# Substitutions in a minibinder against IGFBP-2

The target is the IGFBP N-terminal domain of insulin-like growth factor-binding protein 2 from Sus scrofa.

Target sequence: VLFRCPPCTPESLAACRPPPAAPPSAGAGPAGDSRAPCELVREPGCGCCSVCARLEGERCGVYTPRCAQGLRCYPHPGSELPLQALVLGEGTCEKR

Starting binder: GLMILYMRLEYDEKNNTTRLWMRFIKDGRLIYMFIKMRRKDGLIKIYMNVKTPERLYIEKVTVPDTPKITMQQLAETIIDYL

Structure prediction before any mutation:
């Protein structure tokens, strides 16, 4: 983390929902808590709640949750404006 | 790794503008990065100037200020990409 985030308050933590299930179309298909749940990461920025990391092939960028471990958010190859693409959420989570 | 050699973060309250200057080494590459974010009229205007050994990035983009983008989110996302 480049900057120090403010500490999470009990109020902000109390507002979090229970850990989210994976999105309905995300592979693993967790219909209940016994399936392979998603990799939990903190909300982007200094958020206090946990969200599912983005999976291989999913879009990503500055606004989105971090890509799952082992993945990195790449703008499209050959993009002339790769930083803008990341701001606009036009990256894709890819291995390496 | 990542080794930060210099970092300066400034907030100009009068103009609601955040500026970040960084000089760092990532994977043996010396990188200079300047980011300016100005919030006005529900929009964020972002200027990004990043110099790596391989490429100079100079980019501007304007997006709605909802959801909010922090300087931390933007800088970390760019550094991870570089």
């Amino acid at each position: 983390v480049l900057f120090r985030c403010p500490p999470c308050t009990p109020e902000s933590l109390a507002a979090c929902r229970p850990p989210p299930a994976a999105p309905p179309s995300a592979g693993a298909g967790p219909a209940g808590d016994s399936r392979a749940p998603c990799e939990l990461v903190r909300e982007p920025g200094c958020g206090c709640c946990s969200v599912c990391a983005r999976l291989e092939g999913e879009r990503c960028g500055v606004y989105t949750p971090r890509c799952a471990q082992g993945l990195r958010c790449y703008p499209h190859p050959g993009s002339e404006l790769p930083l803008q693409a990341l701001v606009l959420g036009e990256g894709t989570c890819e291995k390496r | 790794g990542l080794m930060i050699l210099y970092m300066r973060l400034e907030y100009d309250e009068k103009n609601n503008t955040t500026r970040l200057w960084m000089r760092f080494i990532k994977d043996g590459r010396l990188i200079y990065m300047f980011i300016k974010m100005r919030r006005k009229d529900g929009l964020i205007k972002i200027y990004m100037n990043v110099k790596t050994p391989e490429r100079l990035y100079i980019e501007k983009v304007t997006v709605p200020d909802t959801p909010k983008i922090t300087m931390q989110q933007l800088a970390e996302t760019i550094i991870d990409y570089l």

All structures and binding outcomes here are computed predictions, with no experimental measurements behind them.

## 1. L9W, V61M, M71I, T77Y

In the starting binder, the first template, L9 and M71 touch target F3. Binder V61 meets target Q84, V87 and L88, and helix residue T77 meets target V62 and L86. Compared with the template, these substitutions produce looser predicted binding and are dropped.

Y77 hydrogen-bonds to the target backbone at G61 and T64 but leaves L86, and I71 loses target F3. W9 and M61 keep their partners. Lost hydrophobic packing may outweigh the new bonds.

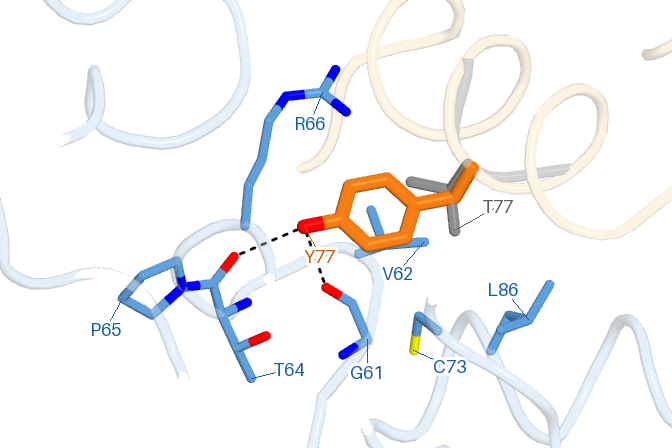
T77Y is shown near target G61, V62, T64 and L86, with the old side chain gray, the new one orange and target residues blue. In every panel, a dashed line is a polar contact in that particular model; a bond that most other predictions lack is treated as absent in the text.

## 2. Q73D, D80K

On the binder helix, Q73 touches target P44 and bonds to the V62 backbone, while the backbone of D80 bonds to target R72. Predicted affinity stays about the same, and the template stands.

D73 bonds to the target G45 backbone instead. K80 sits near the like-charged target R66 but keeps the main-chain bond, which may explain why charge reversal is tolerated.

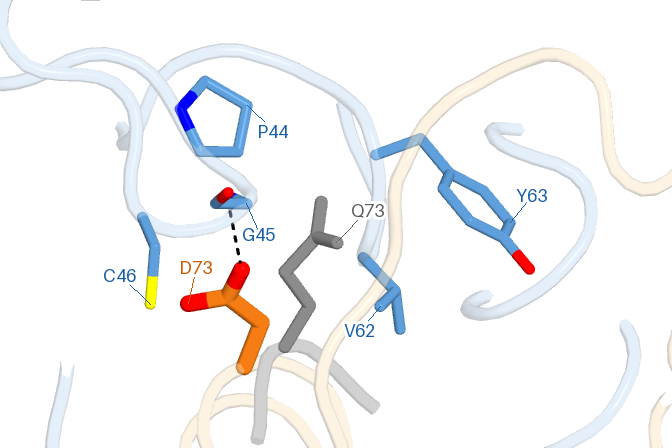
Q73D is shown with target P44, G45 and V62.

## 3. K68N, Q73R

Binder loop residue K68 has no stable partner, and Q73 contacts target P44 and V62. Relative to the template, modelled affinity increases slightly, and this variant becomes the template.

N68 lies against target P44 and Y63, bonding to the latter's backbone. R73 bonds to the target backbone at G61, V62 and T64, as suits a long side chain rich in hydrogen-bond donors. It approaches the positive target R66, but a new salt bridge from binder E76 to R66 may compensate. Either substitution could supply the gain.

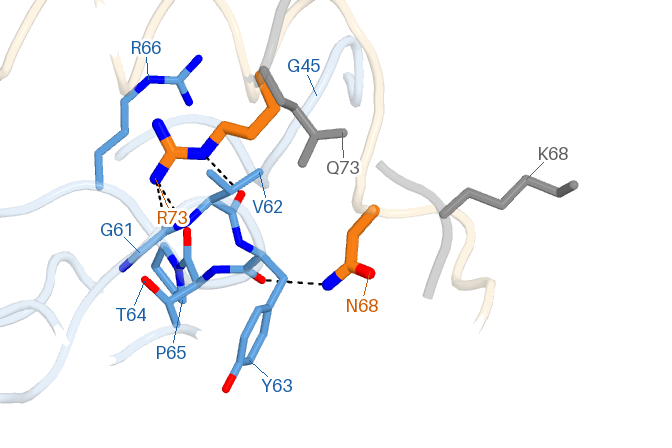
Q73R and K68N are shown with target G61, V62, Y63, T64 and R66.

## 4. V61L, L74V

Binder strand residue V61 touches target Q84, V87 and L88, and helix residue L74 touches target V62. The pair produces roughly equivalent predicted binding and is not kept.

Both new side chains retain those partners, suggesting that these sites accept modest changes in aliphatic size.

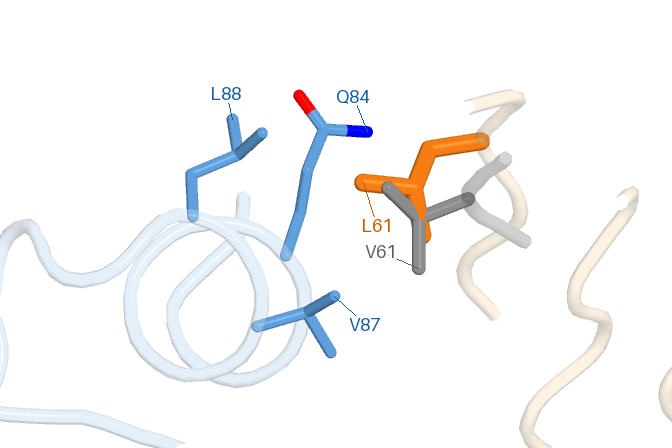
V61L is shown with target Q84, V87 and L88.

## 5. N68I, Q72F

Binder N68 contacts target P44 and Y63, while Q72, early in the helix, rests on target F3. Predicted affinity is essentially unchanged, so the template remains.

F72 spreads across target L2 through C5. I68 keeps its packing and trades the bond to target Y63 for a main-chain bond with G45. Target F3 gains some binder partners but loses L9 and M71, so packing may simply be redistributed.

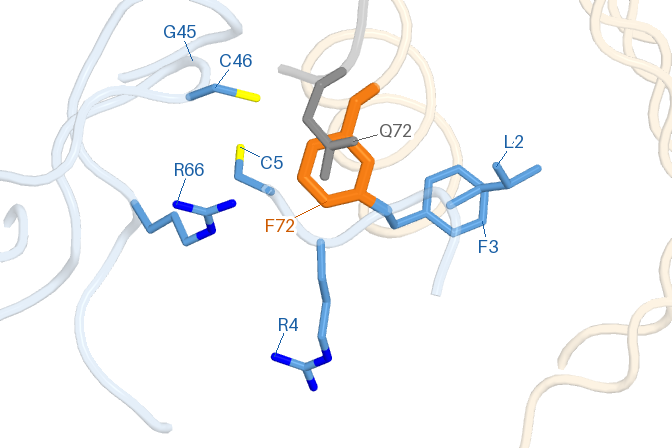
Q72F is shown with target L2, F3, R4 and C5.

## 6. P67F, Q72D

In the template, loop residue P67 makes no lasting contact, and Q72 touches target F3. Computed affinity increases, and both substitutions enter the template.

F67 settles against target Y63, which binder N68 and I69 release. D72 stays on target F3 and adds a hydrogen bond to its backbone. Aromatic packing and the new bond are both plausible causes, and this variant cannot separate them.

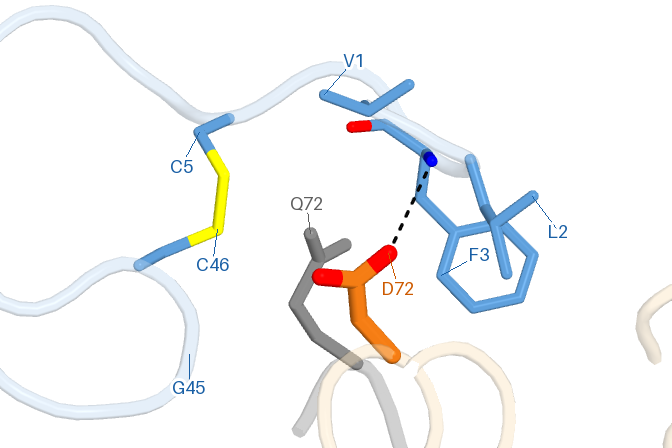
Q72D is shown with target L2, F3 and C5.

## 7. N16D, Y81W

Binder strand residue N16 has no steady partner. Y81, near the helix end, nestles among target P75, P82, L83 and L86. Against the template, the pair produces looser predicted binding and is set aside.

D16 remains unengaged. W81 reaches target Y74 but leaves L83, while binder M7 and L9 lose target F3, and M48 loses target V87. The larger ring may shift the binder at the expense of packing elsewhere.

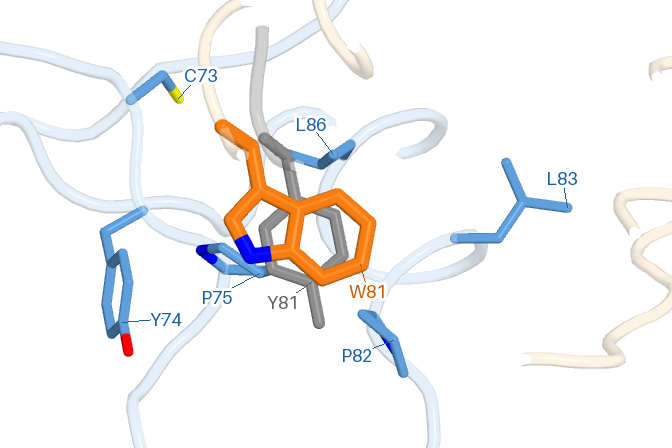
Y81W is shown with target Y74, P75, P82, L83 and L86.

## 8. M7Y, V63M

On the binder strands, M7 touches target F3, and V63 only grazes target V87 and L88. Predicted affinity holds about level, and the template is unchanged.

Y7 keeps target F3, and the longer M63 reaches target Y63 and L88. Losses may cancel this gain, since binder L9 and M71 leave target F3 and binder I46 leaves target V87.

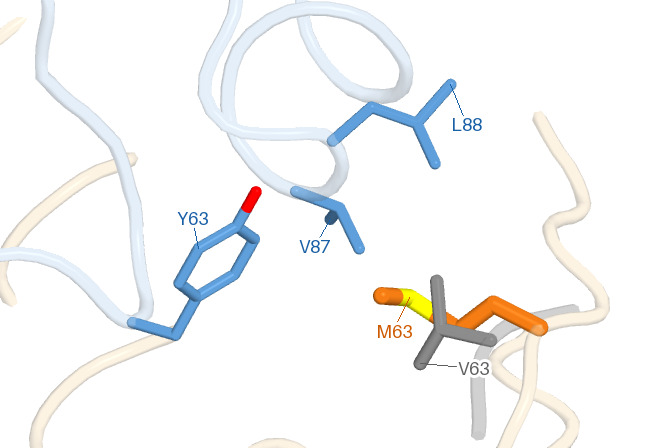
V63M is shown with target Y63, V87 and L88.

## 9. K60Q, R73W

Binder strand residue K60 bonds through its backbone to target Q84. R73 touches target P44, V62 and R66 and bonds to the G61 and V62 backbone. Modelled affinity decreases relative to the template, which is retained.

Q60 preserves the main-chain bond. W73 turns toward target E43, P44 and G45, bonding to G45 in place of G61 and V62, and binder D72 loses its bond to target F3. The likelier cause is tryptophan, which cannot reproduce arginine's spread of hydrogen bonds.

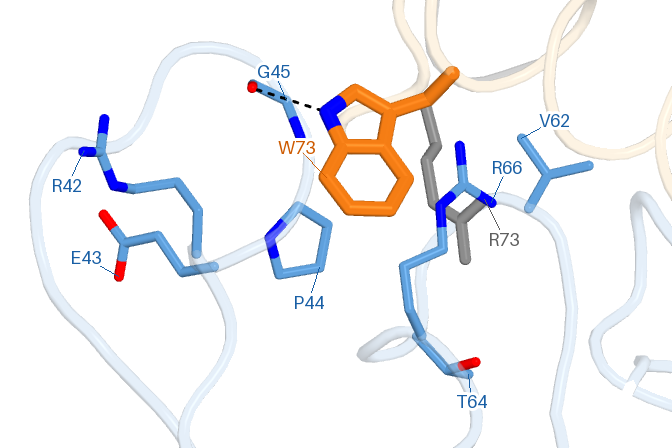
R73W is shown with target E43, P44, G45 and R66.

## 10. N16D, L56N, K60S, Y81W

Binder strand residues N16 and L56 lack stable contacts, K60 bonds to target Q84, and Y81 touches target P75, P82, L83 and L86. Together the substitutions produce predicted binding comparable to the template's, and none is kept.

W81 adds target Y74 while holding L83. D16 brushes target V1, S60 keeps the main-chain bond, and N56 stays unengaged. Binder R55 loses target P82, perhaps offsetting the added packing.

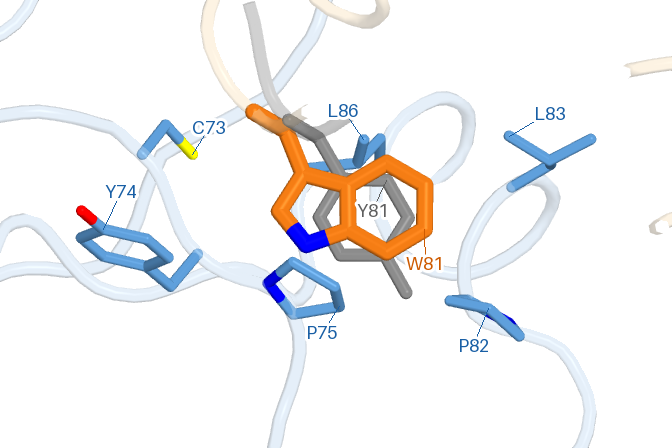
Y81W is shown beside target Y74, P75, L83 and L86.

## 11. N16D, K45N, D65E, Y81W

Binder N16, strand residue K45 and loop residue D65 have no persistent partners, and Y81 occupies the patch around target P82 and L83. Predicted affinity goes up, making this variant the template.

W81 again adds target Y74 and retains L83. Binder D16 and T18 now bond to the backbone of target V1, while binder M37 and T70 touch target V1 and L2, respectively. Securing the target's N-terminal end may account for the gain. However, N16D and Y81W fare worse by themselves, and neither N45 nor E65 steadily touches the target, so contacts do not explain why adding them helps.

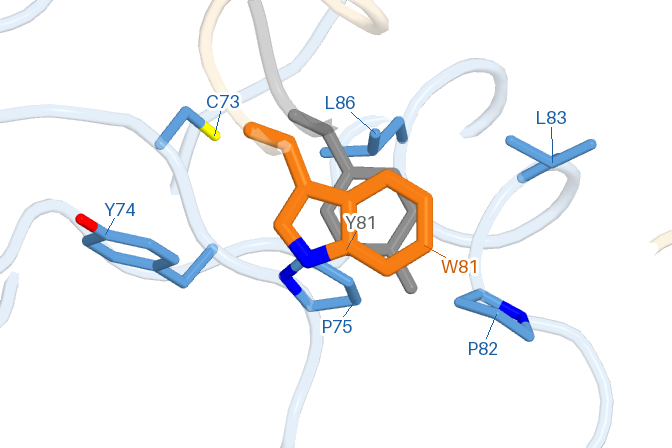
Y81W is shown among target Y74, P75, P82, L83 and L86.

## 12. F67Y, I78M

Binder F67 lies on target Y63, and helix residue I78 on target L83. Expected affinity is maintained at about the template's level, and neither substitution is adopted.

Y67 keeps the aromatic contact. M78 extends to target L86, while binder I46 loses target V87. Both substitutions largely preserve the local chemistry, which probably explains the small effect.

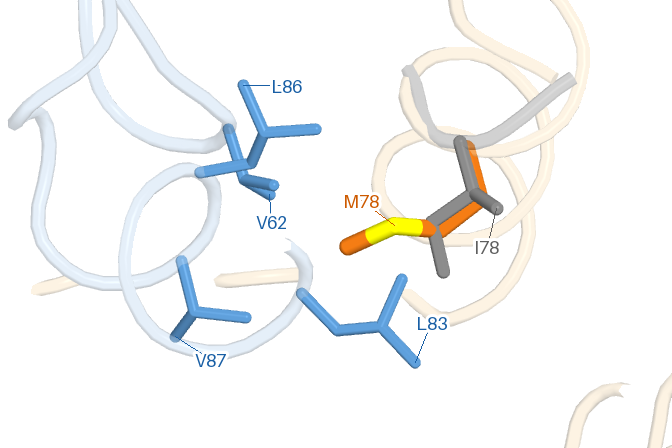
I78M is shown with target L83, L86 and V87.

## 13. D72Q, W81Y

Binder D72 contacts target F3 and forms a salt bridge with R4, while W81 covers target Y74, P75, P82, L83 and L86. Restoring both starting residues produces about equivalent predicted binding, and the template stays.

Q72 keeps a main-chain bond with target F3 and replaces the salt bridge with a bond to the C5 backbone. Y81 gives up only target Y74. Binder D16, T18 and M37 release target V1 as binder Y11 picks it up, so the template's particular contacts in these regions appear replaceable.

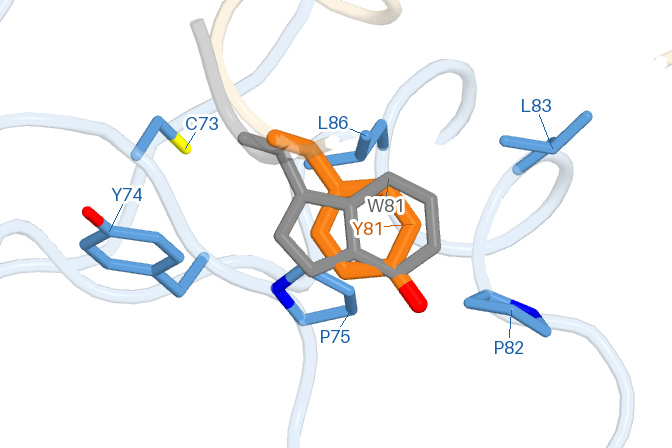
W81Y is shown with target Y74, P75, P82 and L83.

## 14. L9V, W81E

Binder strand residue L9 touches target F3, and W81 fills the patch of target Y74, P75, P82, L83 and L86. Predicted affinity goes down sharply, and the variant is discarded.

E81 forms a salt bridge with target R72 and bonds to the C73 backbone, but keeps only L86 from the original patch. V9 shifts to target L2, and binder D16, T18 and M37 lose target V1. Replacing a ring with a charge at a hydrophobic site is probably the main cost, although L9V may contribute.

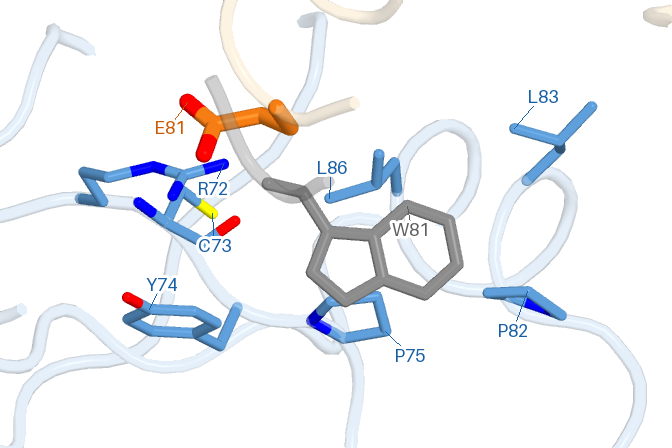
W81E is shown with target R72, C73, P75, P82 and L86.

## Final design

The best design is variant 11, carrying N16D, K45N, D65E, P67F, K68N, Q72D, Q73R and Y81W. It is predicted to bind far better than the start, with a confidently modelled interface.

Final binder: GLMILYMRLEYDEKNDTTRLWMRFIKDGRLIYMFIKMRRKDGLINIYMNVKTPERLYIEKVTVPETFNITMDRLAETIIDWL

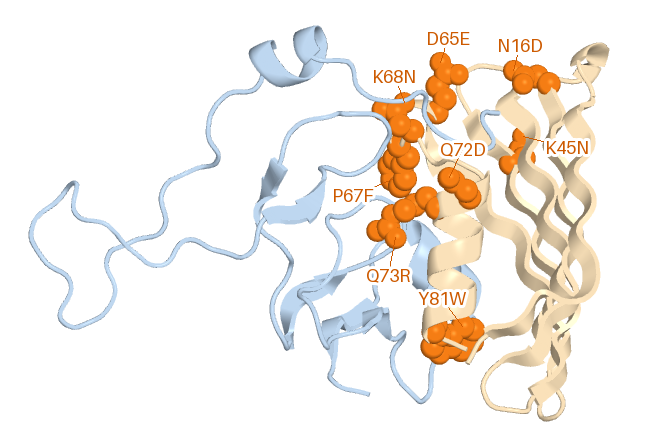
The final complex is shown with the target pale blue, the binder pale orange and side chains that differ from the start as orange spheres.

## What this target wants from a binder

The predictions favor hydrophobic cover for the target helix from P82 to L88, supplied by binder I46, M48, V50, Y57, V61 and I78, together with tyrosine or tryptophan at 81. Leucine at 61 and methionine at 78 are tolerated.

Along the target loop from G61 to R66, they favor an aromatic residue at binder 67 against target Y63, arginine at 73 to bond to the backbone, and glutamate at 76 to pair with target R66. Around target F3, they favor nonpolar side chains at binder 7, 9 and 71, with main-chain bonds from 71 and 72. Position 72 accepts varied side chains.

The predictions argue most strongly against glutamate at binder 81, and also against tryptophan at 73 and tyrosine at 77, although each appears only alongside other substitutions. New polar contacts do not seem to repay the loss of hydrophobic packing on this target.